Target, a CRM domain-containing protein from Verrucomicrobiota: MSAPLTTRQICDLRGRAQRLEAVLKLGKLGITDGFLKSVNEALDQHELIKIKFADLKDQKRELAPQLATLTTSTLVTLIGNVAVLYRQQADPEKRKVDLD

Starting binder, a nanobody (VHH): QVQLQESGGGLVQAGGSLRLSCAASGRTRSITLIGWFRQAPGKEREFVAAVGKSGGRTYNADSVKGRFTISRDNAKNTVSLQMNSLKPEDTAVYYCAAEVVSEDELVSQTYWGQGTQVTVSS

Folding the sequences together gives this model.
Amino acid sequence: MSAPLTTRQICDLRGRAQRLEAVLKLGKLGITDGFLKSVNEALDQHELIKIKFADLKDQKRELAPQLATLTTSTLVTLIGNVAVLYRQQADPEKRKVDLD
Amino acid sequence: QVQLQESGGGLVQAGGSLRLSCAASGRTRSITLIGWFRQAPGKEREFVAAVGKSGGRTYNADSVKGRFTISRDNAKNTVSLQMNSLKPEDTAVYYCAAEVVSEDELVSQTYWGQGTQVTVSS
């Protein structure tokens, strides 16, 4: 596990996330192994992603942290029905998000 | 506070089976996700399998799908990992982990066990 992000890093990621469009939508089937594969692929490509709760909004406070844990990523924020996840790309040459 | 205690690790030949167990104690009702991670020497800790609260959905990493089965015994506050068709690549320290999420805010905490060694010889 990488070290936890600092408060400043979280705030920086929240600012960057404001301009993003959601890349995935969570539907009524919830978190499935297939959905997790899609989340992992999106994190590998973009490092910082938005996931919209198209369904199961009453479970978002439970499901959003679970998404982060199951993908070994950080839940940057949950605002409205949108969760923001971050995972640094392991290959330094492929990294797109620069954190101090 | 949640305490986790693993058991069931050991040495097994390739193709064999082991069953890991994790006993949870303390504020176990607050656990939203419980499962297993593993770490081989020189590698980052990786997700293996987990089960959600209320006997819910199970999750498996692609590398162990079809070979490992996670199950939960709510009466005993235990979670087990049945590991079949073991390969040398499965050699690692296996950690039980439980996630607790605060009701009032988006804050989660992961509690970890001490780990149990699984060694698969060829």

The site is a mostly helical surface spanning the target's Arg61 to Leu70 and Leu29 to Leu36, met by the nanobody's three CDR loops and its framework. Numbering runs sequentially along each chain. All structures and outcomes here come from computation, not from measured binding.

## Mutant 1

Problem: What does swapping CDR2 arginine 57 to isoleucine do?

Solution: It is predicted to impair binding, so the starting design remains the running best. Arg57 hydrogen-bonds to the target's backbone at Leu29 and Ile31. An isoleucine side chain cannot, and the mutant has no reliable pose.

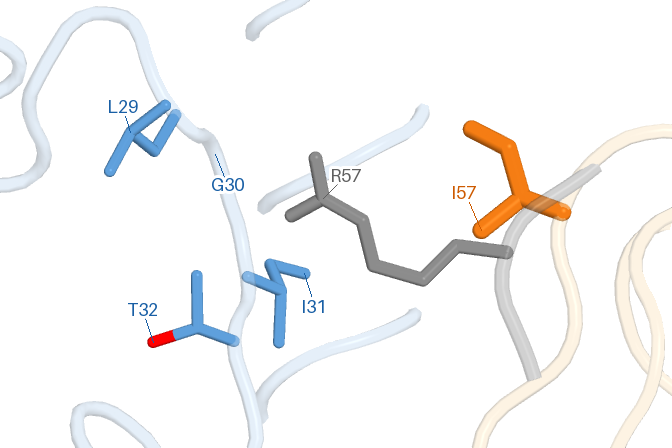
Arginine 57 to isoleucine near target Leu29 and Ile31, with the old side chain gray, the new one orange and the target blue. Each close-up shows one of several predicted models, with close polar atoms joined by dashes; the discussion ignores those that don't recur across predictions.

## Mutant 2

Problem: How does glutamate 99 to leucine, in CDR3, fare?

Solution: Predicted binding is greatly improved, and the swap is kept. Glu99 lies against target Pro65 and Thr69, hydrogen-bonding to the latter. Leucine gives up that bond and rests on Pro65 and Gln66, where its nonpolar surface probably suits the proline ring.

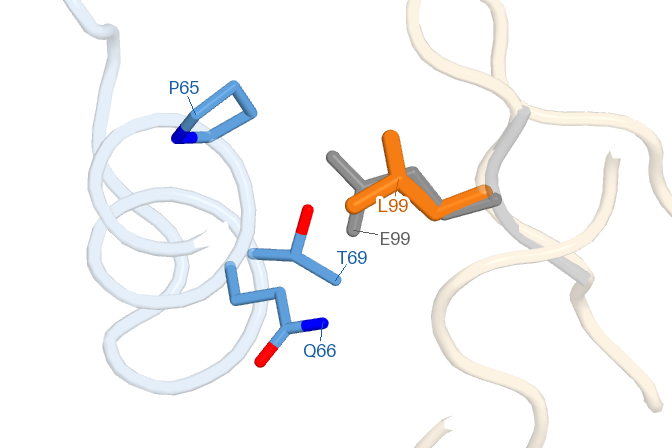
Glutamate 99 to leucine beside target Pro65, Gln66 and Thr69.

## Mutant 3

Problem: What about leucine 99 to isoleucine?

Solution: This mutant is predicted to bind more weakly and is dropped. Isoleucine keeps target Pro65 and Gln66 and adds Thr69, but the binder's Val101 loses Pro65. Branching nearer the backbone may disturb the loop's fit.

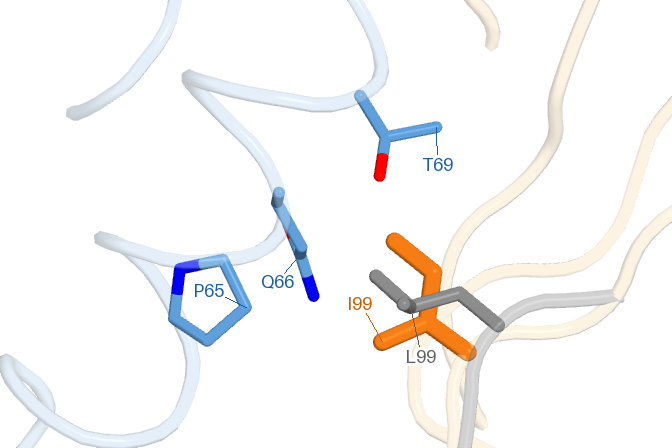
Leucine 99 to isoleucine beside target Pro65, Gln66 and Thr69.

## Mutant 4

Problem: What if leucine 99 to isoleucine comes with CDR3 serine 108 to arginine?

Solution: The pair is predicted to be very damaging and is discarded. No dependable pose emerges. Since Ile99 alone costs less, arginine seems to add harm, perhaps through bulk where serine only grazes target Pro65.

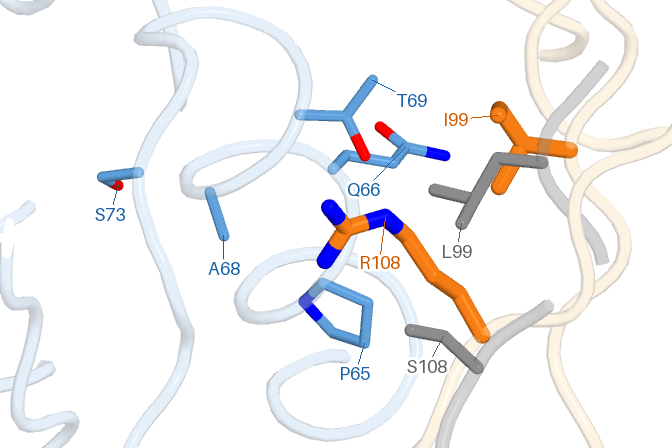
Leucine 99 to isoleucine and serine 108 to arginine near target Pro65, Gln66 and Thr69.

## Mutant 5

Problem: How does CDR1 respond to leucine 33 to aspartate?

Solution: Predicted binding is sharply reduced, so Leu33 stays. It nestles against target Gln66, Thr69 and Leu70, where burying a charge is probably costly. The mutant's placement is uncertain.

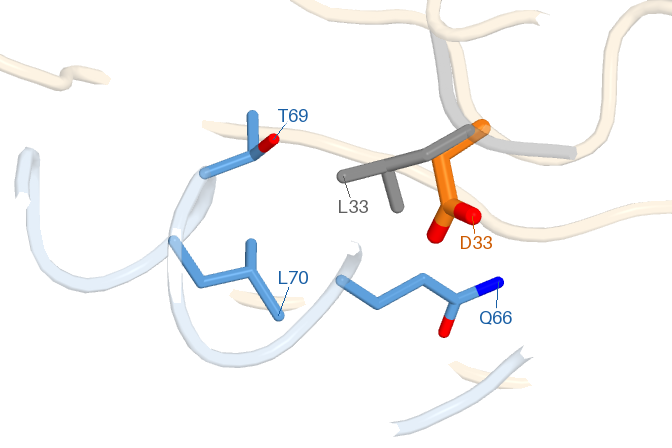
Leucine 33 to aspartate, laid onto the earlier design's pose, beside target Gln66, Thr69 and Leu70.

## Mutant 6

Problem: What follows from serine 30 to glycine in CDR1 with glycine 52 to valine in CDR2?

Solution: The mutant is predicted to bind more tightly and becomes the running best. Position 30 has no lasting contact either way, while Val52 newly brushes target Gln66. The binder's Ser108 settles onto Pro65, but Thr32 loses its backbone hydrogen bond to Gln66, Leu33 leaves Thr69, and Arg57 releases Leu29. These contacts do not explain the gain, and neither swap can be singled out.

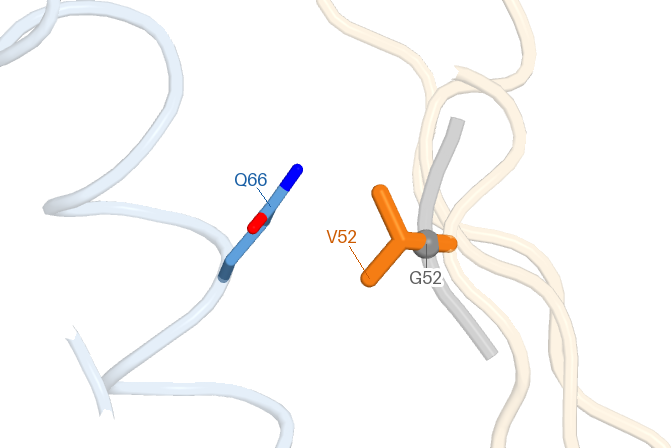
Glycine 52 to valine beside target Gln66.

## Mutant 7

Problem: What happens with arginine 57 to leucine plus leucine 99 to isoleucine?

Solution: Together they are predicted to impair binding severely and are dropped. Leu57 only skims target Ile31, without arginine's backbone hydrogen bond. Ile99 keeps Pro65 but trades Gln66 for Thr69. Both may contribute.

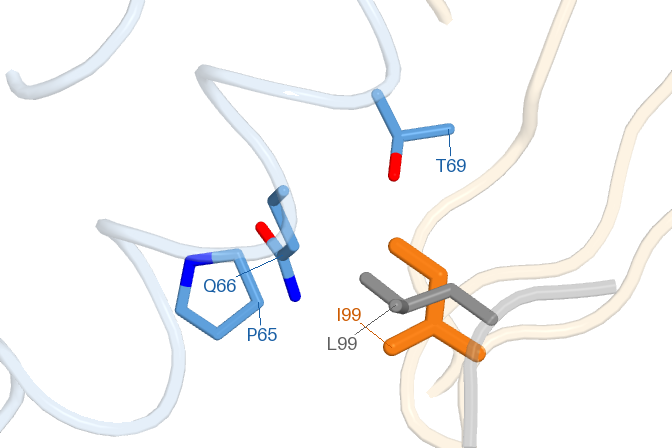
Leucine 99 to isoleucine near target Pro65, Gln66 and Thr69.

## Mutant 8

Problem: What about arginine 57 to glycine with leucine 99 to valine?

Solution: This mutant is predicted to bind far more weakly and is set aside. Gly57 loses hold of target Ile31, and the shorter Val99 meets Thr69 instead of Pro65 and Gln66. Their shares of the loss are unknown.

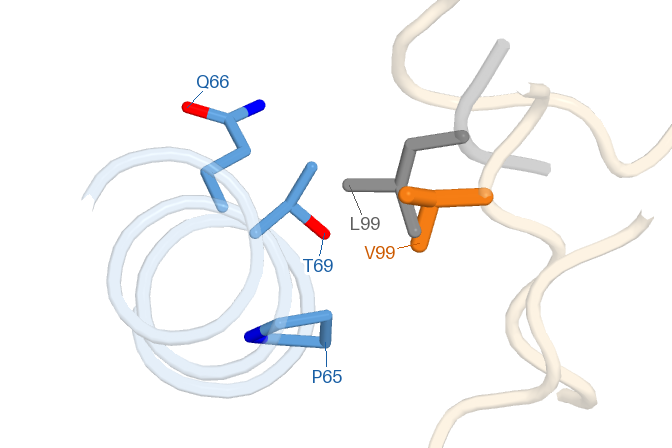
Leucine 99 to valine near target Pro65, Gln66 and Thr69.

## Mutant 9

Problem: How do arginine 57 to isoleucine and serine 108 to arginine combine?

Solution: Predicted binding is reduced, and neither is kept. Ile57 forfeits the hydrogen bond to target Ile31, and Arg108 merely grazes Pro65 and Leu75, whereas serine sits against Pro65. The binder's Leu33 regains Thr69, apparently too little to compensate.

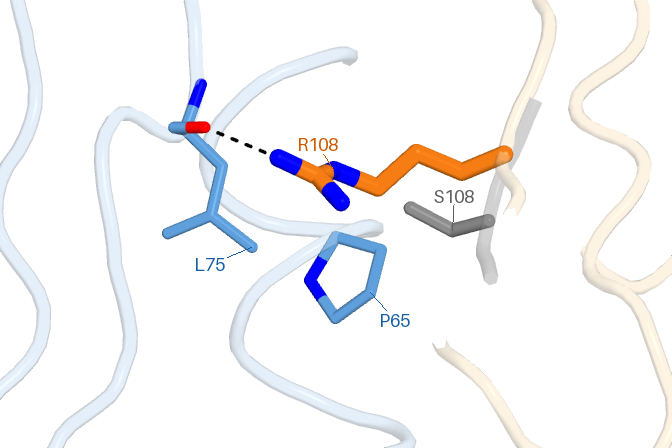
Serine 108 to arginine near target Pro65 and Leu75.

## Mutant 10

Problem: What comes of leucine 99 to aspartate with serine 108 to threonine?

Solution: The pair is predicted to be tolerated, leaving the running best in place. Asp99 exchanges target Pro65 and Gln66 for packing and a hydrogen bond at Thr69. Thr108 stays on Pro65, though the binder's Val101 leaves it. The new bond may offset lost packing, or threonine may help.

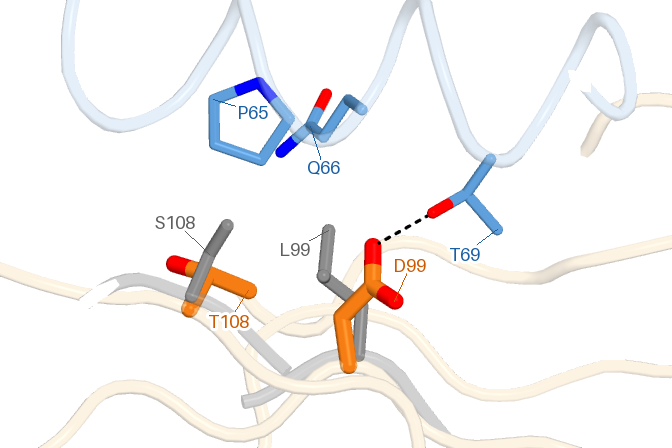
Leucine 99 to aspartate and serine 108 to threonine near target Pro65, Gln66 and Thr69.

## Mutant 11

Problem: What does leucine 99 to phenylalanine do?

Solution: It is predicted to be highly damaging and is discarded. The mutant cannot be placed with confidence; its rigid ring may be too large for leucine's spot against target Pro65 and Gln66.

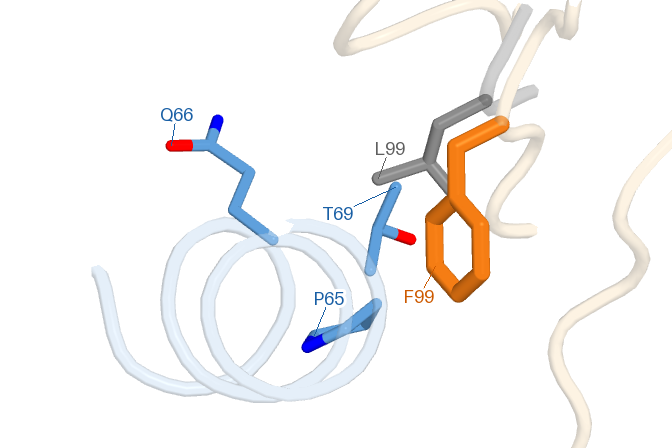
Leucine 99 to phenylalanine near target Pro65, Gln66 and Thr69.

## Mutant 12

Problem: How does valine 101 to isoleucine, in CDR3, fare?

Solution: It is predicted to improve binding and is carried forward. Isoleucine keeps valine's contact with target Pro65 and also reaches Glu62, so its extra carbon probably covers more of the helix.

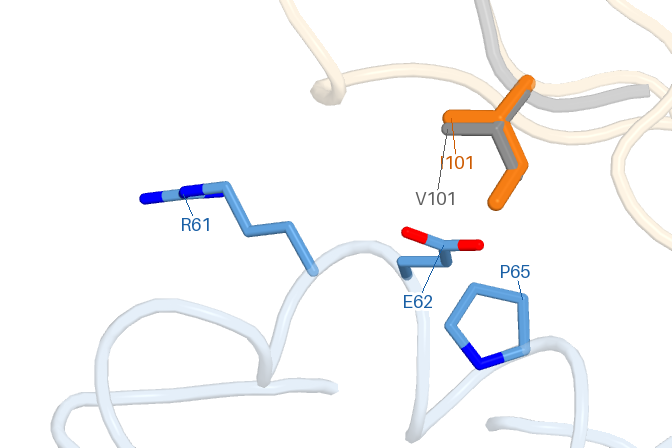
Valine 101 to isoleucine beside target Arg61, Glu62 and Pro65.

## Mutant 13

Problem: And valine 52 to isoleucine?

Solution: Predicted binding is essentially unchanged, so Val52 stays. Both side chains only brush target Gln66. The binder's Thr32 gains packing on Glu62 and a hydrogen bond to Gln66, and Leu33 reaches Thr69, without evident benefit.

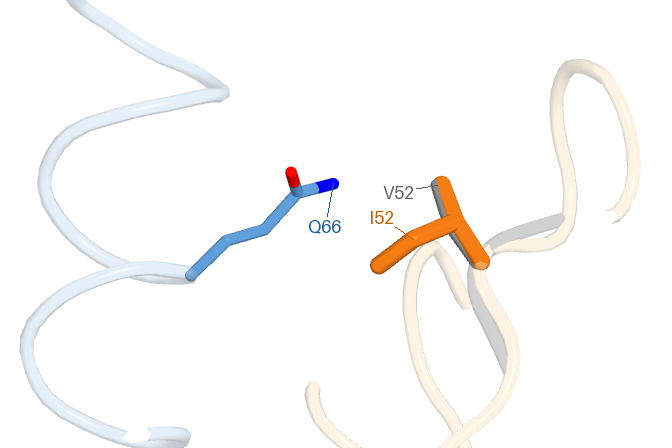
Valine 52 to isoleucine beside target Gln66.

## Mutant 14

Problem: What is the effect of CDR3 glutamate 105 to glycine?

Solution: The swap is predicted to be tolerated, but is not adopted. Glutamate lies against target Arg61, which glycine scarcely reaches. Despite the opposite charges, that contact seems to add little overall.

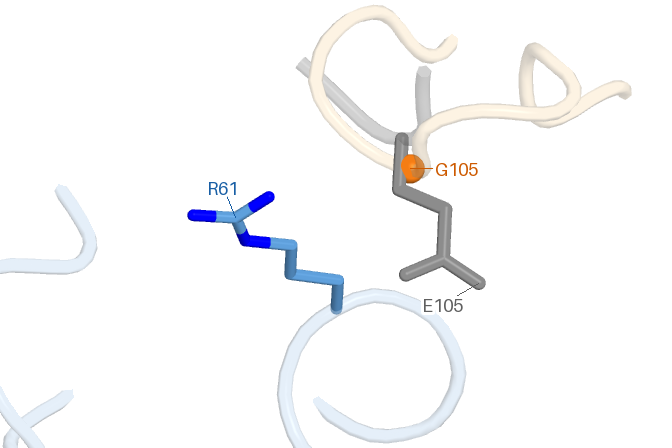
Glutamate 105 to glycine beside target Arg61.

## Mutant 15

Problem: What about arginine 57 to methionine with CDR3 threonine 110 to tyrosine?

Solution: Predicted binding is greatly reduced, and both are dropped. Tyr110 packs against and hydrogen-bonds to target Thr69, which threonine hardly meets, and the binder's Val52 closes on Gln66. However, Met57 loses the hydrogen bond to Ile31. That loss is a plausible cause, though tyrosine is untested alone.

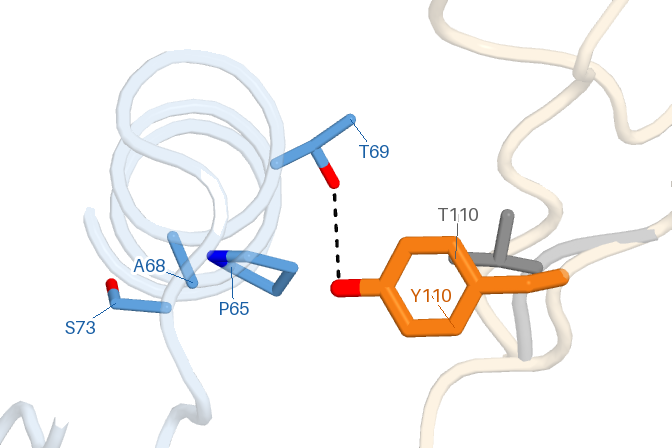
Threonine 110 to tyrosine near target Pro65, Ala68, Thr69 and Ser73.

## Mutant 16

Problem: What happens with CDR1 threonine 32 to serine plus threonine 110 to glutamate?

Solution: The pair is predicted to be advantageous and gives a new running best. Both threonines make only glancing contact. Ser32 now hydrogen-bonds to target Glu62 and Gln66, while Glu110 lies against Thr69 and hydrogen-bonds to it. Either polar pairing, or both, could account for the gain.

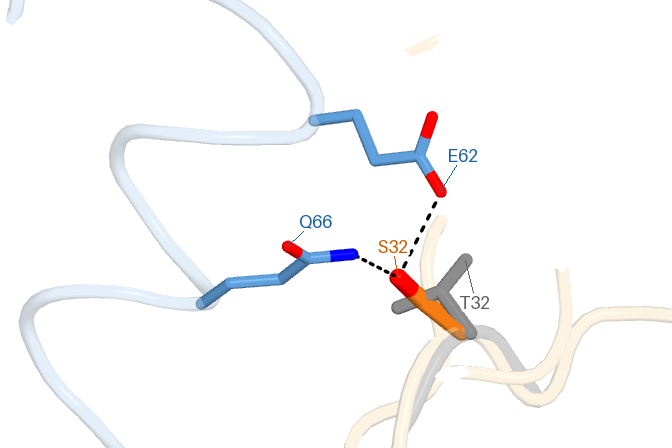
Threonine 32 to serine beside target Glu62 and Gln66.

## Mutant 17

Problem: How does leucine 99 to asparagine fare?

Solution: It is predicted to impair binding, so Leu99 stays. Asparagine replaces packing on target Pro65 and Gln66 with hydrogen bonds to Thr69 and the Pro65 backbone. Meanwhile the binder's Ser32 loses its hydrogen bonds, merely resting on Glu62, and Glu105 leaves Arg61. These losses may outweigh the new bonds.

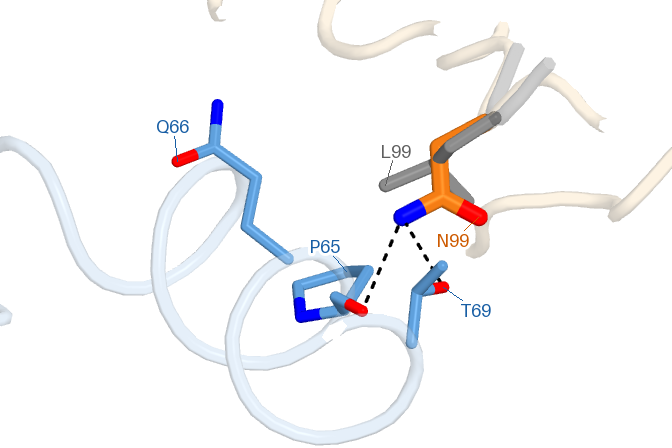
Leucine 99 to asparagine beside target Pro65, Gln66 and Thr69.

## Mutant 18

Problem: What does serine 108 to leucine do?

Solution: The mutant is predicted to bind more weakly and is dropped. Leucine keeps target Pro65 and adds Leu75, but the binder's Ser32 loses its hydrogen bond to Glu62, and Glu105 moves away from both Arg61 and the like-charged Glu62. The added bulk may shift the binder.

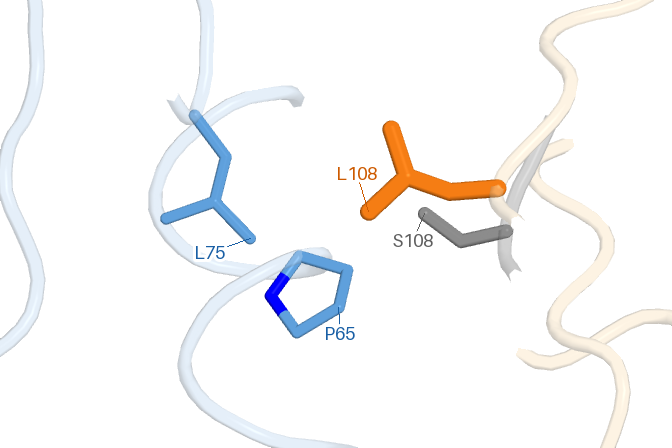
Serine 108 to leucine beside target Pro65 and Leu75.

## What the predictions favor

The best design overall is mutant 16: QVQLQESGGGLVQAGGSLRLSCAASGRTRGISLIGWFRQAPGKEREFVAAVVKSGGRTYNADSVKGRFTISRDNAKNTVSLQMNSLKPEDTAVYYCAALVISEDELVSQEYWGQGTQVTVSS

It carries Gly30, Ser32, Val52, Leu99, Ile101 and Glu110. Its modelled interface is confident, and it is predicted to bind far more tightly than the starting design.

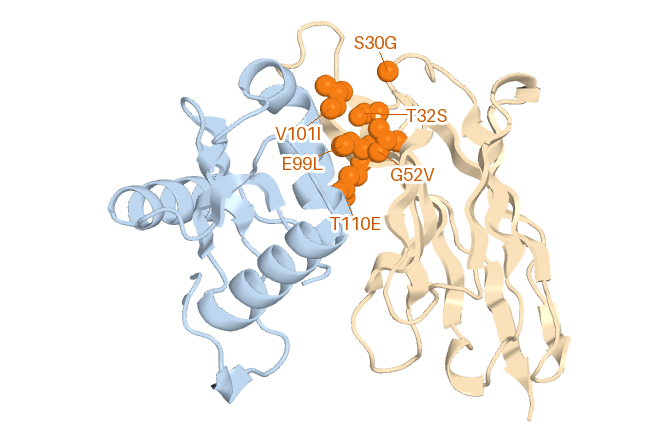
The final complex, with the target pale blue, the binder pale orange and side chains that differ from the start as orange spheres.

The predictions favor medium-sized nonpolar side chains along the target's helix: Leu99 and Ile101 at Pro65, and Leu33 at Gln66 and Leu70. The binder's Phe47 and Tyr59, never varied, also cover Leu70. Arg57 supplies hydrogen bonds to the target's backbone at Leu29 and Ile31, and every mutant lacking it fares worse. The binder's Lys65, also unvaried, forms a salt bridge with target Asp33.

Polar Ser32 and Glu110 are favored as a pair, facing target Glu62, Gln66 and Thr69. Binder position 108 appears to suit a small side chain, while 52 accepts valine or isoleucine and 105 tolerates glycine.

The predictions disfavor aspartate at binder position 33 and bulky leucine or arginine at 108. At 99 they disfavor glutamate, isoleucine, phenylalanine and asparagine relative to leucine, although aspartate is tolerated alongside Thr108.